The starting design was a 93-residue minibinder that laid four strands against a tRNA (guanine-N(7)-)-methyltransferase from Heliobacteriaceae.

Target sequence: MSGSLSGVQNDSNKERGSTMRLRRIAGTKEKIVQHTNYLVLDPGHWRGRWDEFFEQRRTGTLAVRRPLYLELGIGRGTFITTMATRSTDVNWLGAELREEVLLEAIEKANAGEMPNLAFLWIDIERIAELFAPGEVDRIYLHFSDPWPKKRQAKRRLTHPRFLERYKQFLRPGGEIYLKSDNRDLFDFSLTSLADHGFSLTEVSYDWHGERKTSDEAEVMTEYERRFVGMNMPIHRCVAVNLSPAAEPR

Starting binder: MSRAVRRARRRLLRRALRRARRRGATMVSIRRRYHEVKTKNKRIRIFIFKLDFRTRDGRTLRVIAQIIEVTPRGRPARVRARLGAFLDPRPRR

Predicted starting complex, target first:
Amino acid sequence: MSGSLSGVQNDSNKERGSTMRLRRIAGTKEKIVQHTNYLVLDPGHWRGRWDEFFEQRRTGTLAVRRPLYLELGIGRGTFITTMATRSTDVNWLGAELREEVLLEAIEKANAGEMPNLAFLWIDIERIAELFAPGEVDRIYLHFSDPWPKKRQAKRRLTHPRFLERYKQFLRPGGEIYLKSDNRDLFDFSLTSLADHGFSLTEVSYDWHGERKTSDEAEVMTEYERRFVGMNMPIHRCVAVNLSPAAEPR
Amino acid sequence: MSRAVRRARRRLLRRALRRARRRGATMVSIRRRYHEVKTKNKRIRIFIFKLDFRTRDGRTLRVIAQIIEVTPRGRPARVRARLGAFLDPRPRR
């Protein structure tokens, strides 16, 4: 533990086969709270009012409606911070429960000024509590946990119970963008989406091998870049919400 | 393409055109997509038609017609059809 907060470098210590698992070090929660510029402290307050939240950070007073895009499970934040910089007319929310990963994403965001970016420290099980019907225009699911055992299926973020929750706040005609390195999860996801009110308007089993560079600027994380460098395909789909709007509560 | 899928396509495309006509909208584009998913237990064929129309007031009416043919192993295929129509809001200036 001594290395993480000694006024200098990180590092604290724990046991086990990998020091990374033990690096849930003291002070991570405190560091996350200290980065209030990007972390939303009371996100339920902003339900139905996310456009107000972001416009206050830009202009202070104008209620300009912009698309709201949500990444569920942001990893170390490379994708969402890059996209927030590139798409300044879009509001970006990133949800992440893992403290150390969230802290790294927040610290990455601190390297710039992104008034259109904020983070949610929340369990995705509760994500629908934070949004009014139709408030989100797009969801990104990148490299989510596959939960390969049959008894674990309901933990998959594309399981029907999660899809029903997304439909509570994802606008009719809004989209889910999904990338996965796991073929079984991807096939499960395609079936789940198609059976539960989504249209699979784009499907690829080898996204990087099939896409043209000029067709779409692609942000690749370090993990994704390494995976592609080993000639392993990344699967991708886009699913459009065909369901009618949820009733307001 | 099976007879059931072709019938569903005609039905959905007629519905799409009716919705556009009710808004006085003019077709801008039609795009087709096809995907096939095979698992151990079934084959899923997905036919998608994406139609964009311009309304009189300048908004885009997007219509997505999706036809899914599921053929379980050793069982007859079944067809499901879905249509979604979405009117995009005009951007504010």

On the binder's first strand, His35 hydrogen-bonded to the backbone of target Leu200, and Val37 rested on target Leu190. Ile44, Ile46 and Ile48 on the second covered the target's Thr191, Leu200 and Thr201. On the third, Gln66 hydrogen-bonded to the target strand from Phe198 to Leu200, between Ile64, against target Val240 and Leu242, and Ile68, against target Ala194. On the fourth, Arg80 formed a salt bridge with Asp195 in a target helix, while Phe86 lay on target Pro172, Gly173 and Leu242.

All structures and outcomes here were computed, and none was confirmed by experiment. Each mutant was built on the best design so far, the incumbent, and compared with it.

The first mutant had tyrosine in place of Gln66. All told, it was predicted to bind far more weakly. Glutamine had hydrogen-bonded to target Ser199 and the backbone of Phe198 and Leu200, whereas the mutant could not be placed reliably on the target. A bulky ring probably could not stand in for an amide that both donates and accepts hydrogen bonds. The starting design was kept.

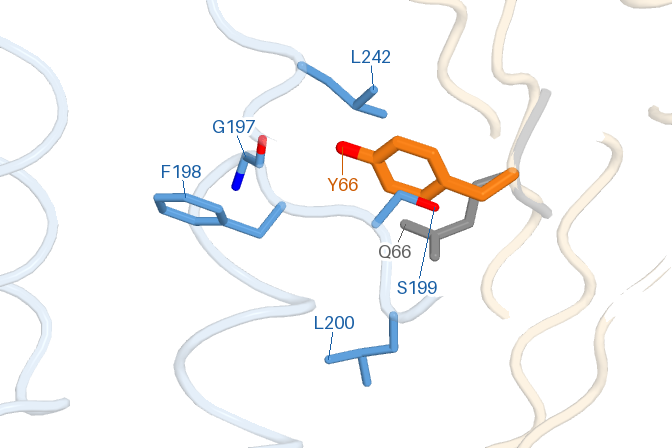
Tyrosine in place of Gln66, overlaid on the earlier pose near target Phe198, Ser199 and Leu200, with the old side chain gray, the new orange and the target's residues blue. Throughout, dashed lines are the polar contacts of just the one model drawn; the description keeps to bonds found in a majority of the models.

Histidine in place of Ile48, with valine in place of Ile68, gave a mutant expected to associate less readily than the incumbent. His48 hydrogen-bonded to target Ser199 and still met Thr201, but no longer Leu200. Val68 only grazed target Ala194, and binder His35 lost its backbone hydrogen bond. The new bond apparently did not repay these losses, though neither mutation could be blamed alone. Both were dropped.

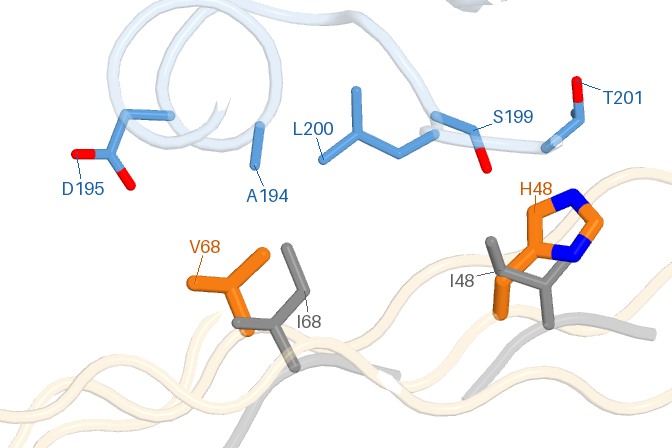
Histidine in place of Ile48 and valine in place of Ile68, with target Ala194, Ser199, Leu200 and Thr201.

For valine in place of Ile48 and phenylalanine in place of Arg82, the short version was better predicted binding. Val48 largely withdrew from the target strand. Arg82 had hardly reached target Leu242, but Phe82 settled against Asp195 and Gly197. Binder Gln66 and Arg80 also gained hydrogen bonds to the target backbone, at Ala194 and Asp195 respectively. A flat ring may suit the surface left open by a glycine, but the credit belonged to the pair. This mutant became the incumbent.

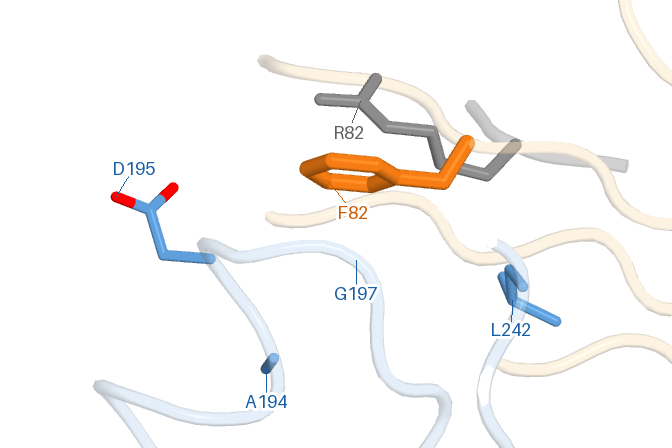
Phenylalanine in place of Arg82, with target Ala194, Asp195, Gly197 and Leu242.

For this binder, methionine in place of Thr39 helped predicted binding. Threonine had made no lasting contact, and the longer methionine just brushed Thr191 on the target helix. So light a touch did not fully explain the gain. Met39 was carried forward.

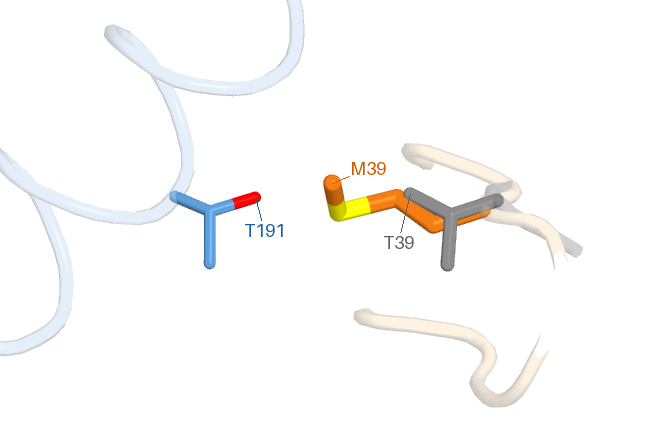
Methionine in place of Thr39, beside target Thr191.

The mutant with arginine in place of Gly84 and aspartate in place of Arg92 was modelled as a severely compromised binder. Gly84 had only skimmed target Leu242, whereas Arg84 pressed on it and hydrogen-bonded to its backbone and that of Ser243. Asp92, in a binder loop, gave up faint contacts with the target's Val64 and Arg66. Meanwhile binder Gln66 lost its hold on target Ala194, and binder Ile68 left target Asp195. The larger residue at 84 may have shifted the sheet away from the helix, although its effect was not isolated. Neither mutation was kept.

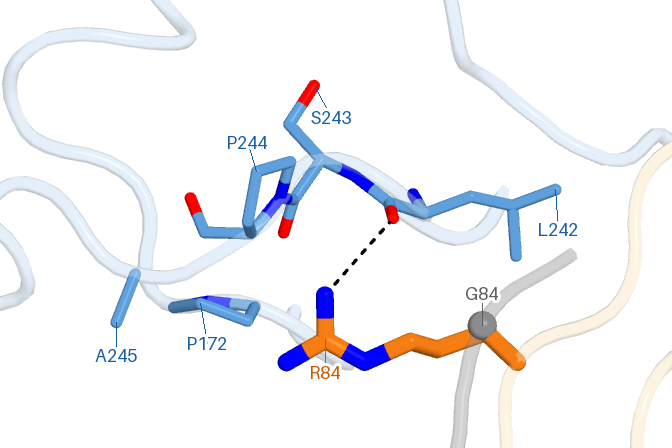
Arginine in place of Gly84, with target Pro172, Leu242, Ser243 and Pro244.

Next came aspartate in place of Gln66 and glutamate in place of Arg80. Beside the incumbent, this mutant was predicted to bind far worse, and no dependable complex emerged. Aspartate is shorter than glutamine and cannot donate hydrogen bonds to backbone carbonyls, while glutamate would face target Asp195 with a like charge where a salt bridge had been. Either could have contributed, and both were discarded.

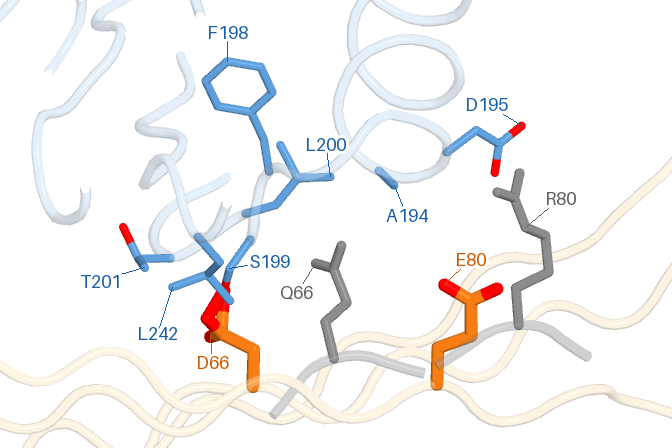
Aspartate in place of Gln66 and glutamate in place of Arg80, with target Ala194, Asp195, Phe198 and Leu200.

Another mutant combined leucine in place of Arg33 with valine in place of Gln66. Overall, its computed binding was far weaker, and its position on the target was uncertain. Arg33 had scarcely touched target Thr201, while Gln66 had bonded to the target backbone at Ala194, Phe198 and Leu200. Valine's side chain cannot make such bonds, so it was the likelier cause. The incumbent stood.

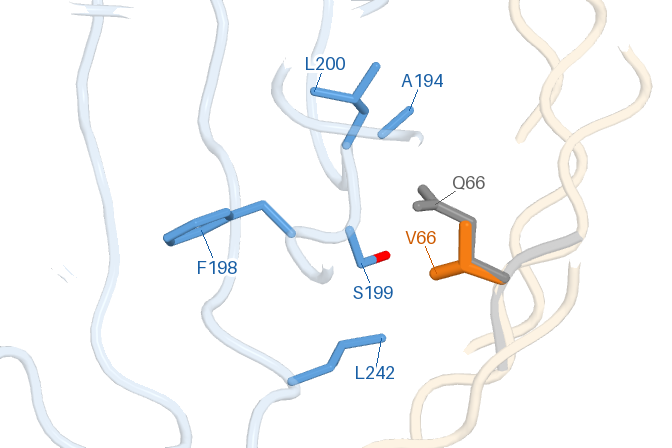
Valine in place of Gln66, overlaid on the earlier pose near target Ala194, Phe198, Ser199 and Leu200.

With valine in place of both Ile44 and Ile68, the binder was expected to associate more readily than the incumbent. Val44 still met target Thr191, and Val68 kept Ala194 while releasing Asp195, on which binder Arg80 also stopped packing. Binder Val37, Met39 and Ile46 gained packing against target Thr191, Phe188 and Leu200 respectively. Shorter side chains perhaps let the sheet sit closer to the helix. Val68 had earlier been part of a losing pair, so that loss had been a poor guide to its use in other company. Both valines entered the incumbent.

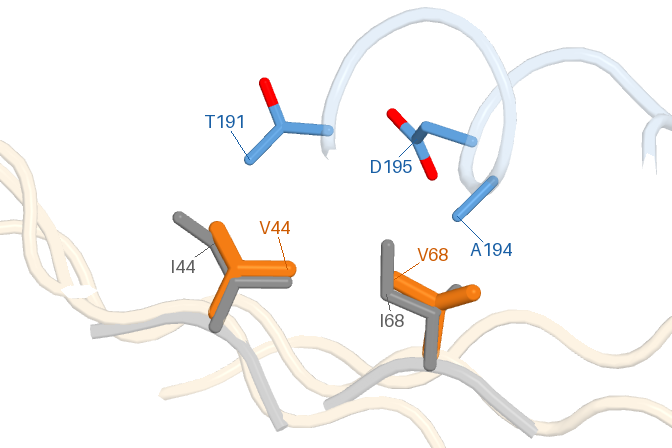
Valine in place of Ile44 and of Ile68, with target Thr191, Ala194 and Asp195.

Arginine in place of Phe86 meant, in short, worse predicted binding. The ring's packing on target Pro172, Gly173 and Leu242 disappeared, and a positive charge now sat near target Arg171. Lost nonpolar contact and repulsion were both plausible costs. Phe86 stayed.

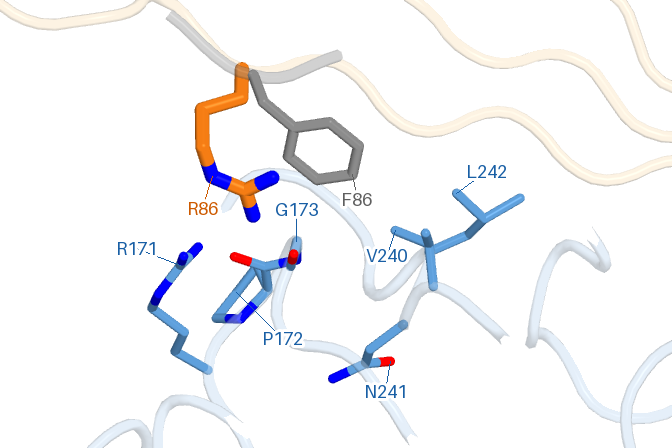
Arginine in place of Phe86, with target Arg171, Pro172, Gly173 and Leu242.

Phenylalanine in place of Ile64 was about neutral for this binder's predicted binding. The ring kept target Val240 and Leu242 and reached Ser199 and Thr201 as well, but binder Gln66 lost its hydrogen bond to Ser199. Gain and loss may have cancelled, and Ile64 was retained.

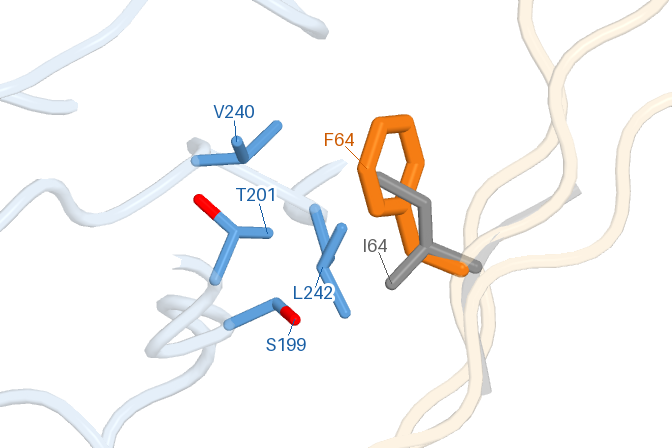
Phenylalanine in place of Ile64, with target Ser199, Thr201, Val240 and Leu242.

The mutant with phenylalanine in place of Leu83 behaved in the predictions much like the incumbent. Either side chain only grazed target Leu242. Neighbours along a strand point opposite ways, so with Phe82 facing the target, position 83 probably faced mostly away. The mutation was not adopted.

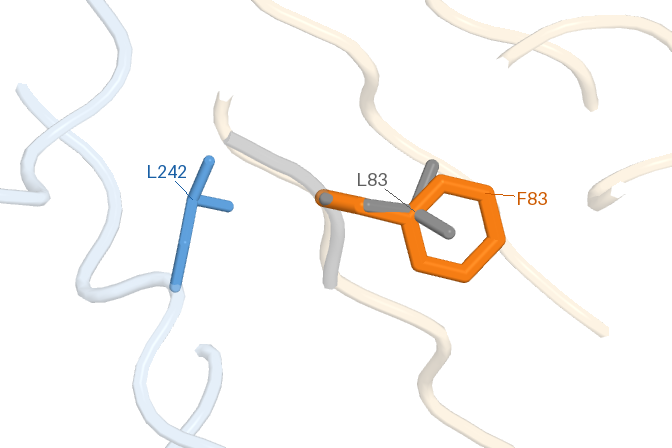
Phenylalanine in place of Leu83, beside target Leu242.

Threonine in place of Ile64 came with leucine in place of Phe86. Next to the incumbent, this mutant was predicted to bind worse. Thr64 kept target Leu242 but lost Val240, and Leu86 kept target Pro172 and Gly173 but lost Leu242. Binder Gln66 lost its bond to target Leu200 and its packing on Ala194, and binder Ile46 also left Leu200. Gains elsewhere, including a hydrogen bond from binder Arg33 to the backbone of target Thr201, seemed not to compensate. The pair was rejected.

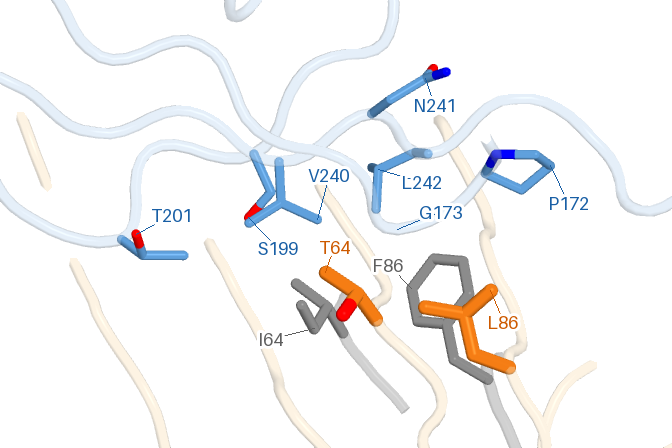
Threonine in place of Ile64 and leucine in place of Phe86, with target Pro172, Gly173, Val240 and Leu242.

Leucine in place of Arg33 was then paired with aspartate in place of Glu36. All told, the mutant was expected to bind little differently. Leu33 turned a glancing contact with target Thr201 into packing, while Asp36 lost a marginal one with target Tyr205. Binder Met39 and Arg80 gained packing on the target helix, and Ile46 lost it on target Leu200. That Leu33 was tolerated here pointed to Val66 as the cause of the earlier collapse. The incumbent was unchanged.

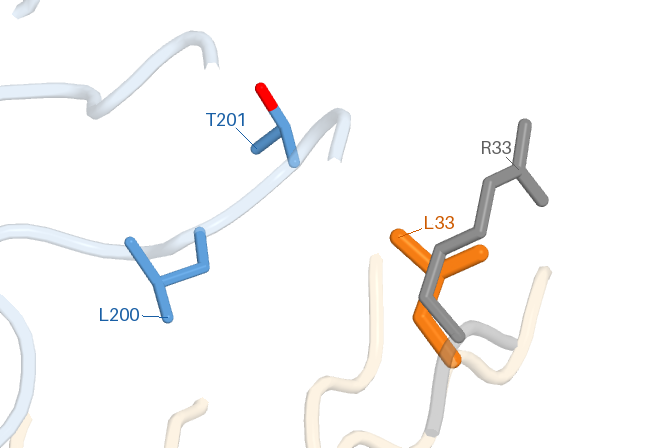
Leucine in place of Arg33, with target Leu200 and Thr201.

For isoleucine in place of Gln66, the verdict was far worse predicted binding. Glutamine's hydrogen bonds to the target helix and strand gave way to a complex too uncertain to interpret. A nonpolar side chain presumably left those polar groups without a partner. Gln66 remained.

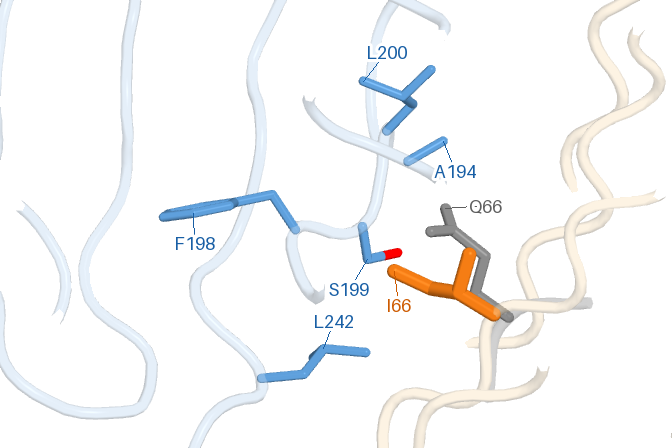
Isoleucine in place of Gln66, overlaid on the earlier pose near target Ala194, Phe198, Ser199 and Leu200.

In this binder, isoleucine in place of Gly84 greatly hindered modelled binding. Where glycine had just touched target Leu242, isoleucine lay against Leu242, Ser243 and Pro244. However, binder Ile46 lost target Leu200, and binder Arg78 lost a salt bridge that the incumbent made with target Asp195. As with Arg84, local gains came with distant losses, suggesting that bulk here acted as a wedge. Glycine was kept.

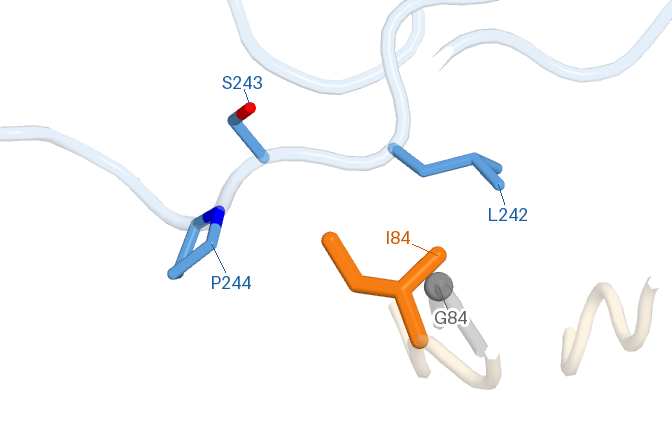
Isoleucine in place of Gly84, with target Leu242, Ser243 and Pro244.

The best design overall carried methionine in place of Thr39, valine in place of Ile44, Ile48 and Ile68, and phenylalanine in place of Arg82. It was predicted to bind far better than the start, through a confidently modelled interface.

Final binder: MSRAVRRARRRLLRRALRRARRRGATMVSIRRRYHEVKMKNKRVRIFVFKLDFRTRDGRTLRVIAQIVEVTPRGRPARVRAFLGAFLDPRPRR

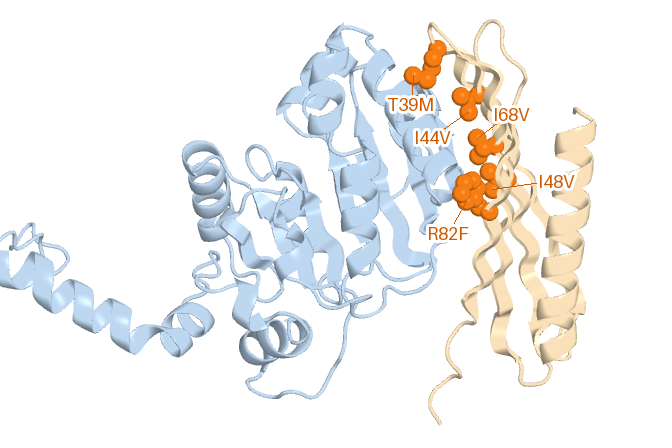
The whole final complex, with the target pale blue, the binder pale orange and the side chains that differ from the start as orange spheres.

The predictions favored, above all, glutamine at binder position 66, hydrogen-bonding to target Ser199 and the backbone of Ala194, Phe198 and Leu200, with binder His35 also bonding to Leu200. Across the target helix from Asp187 to Ala194, they favored compact or flexible nonpolar side chains: binder Val37, Met39, Val44, Ile46 and Val68. Around target Asp195, the preferred design offered positive charge from Arg78 and Arg80 and an aromatic ring at 82. Toward target Pro172, Gly173, Val240 and Leu242, it offered sizeable hydrophobic residues, with phenylalanine at 86 and isoleucine at 64, where phenylalanine did about as well.

The predictions disfavored replacing binder Gln66, adding bulk at Gly84, setting a positive charge at 86 beside target Arg171, and shrinking positions 64 and 86 together. Extra contact at one position was no promise of better predicted binding when the rest of the sheet lost contacts in exchange.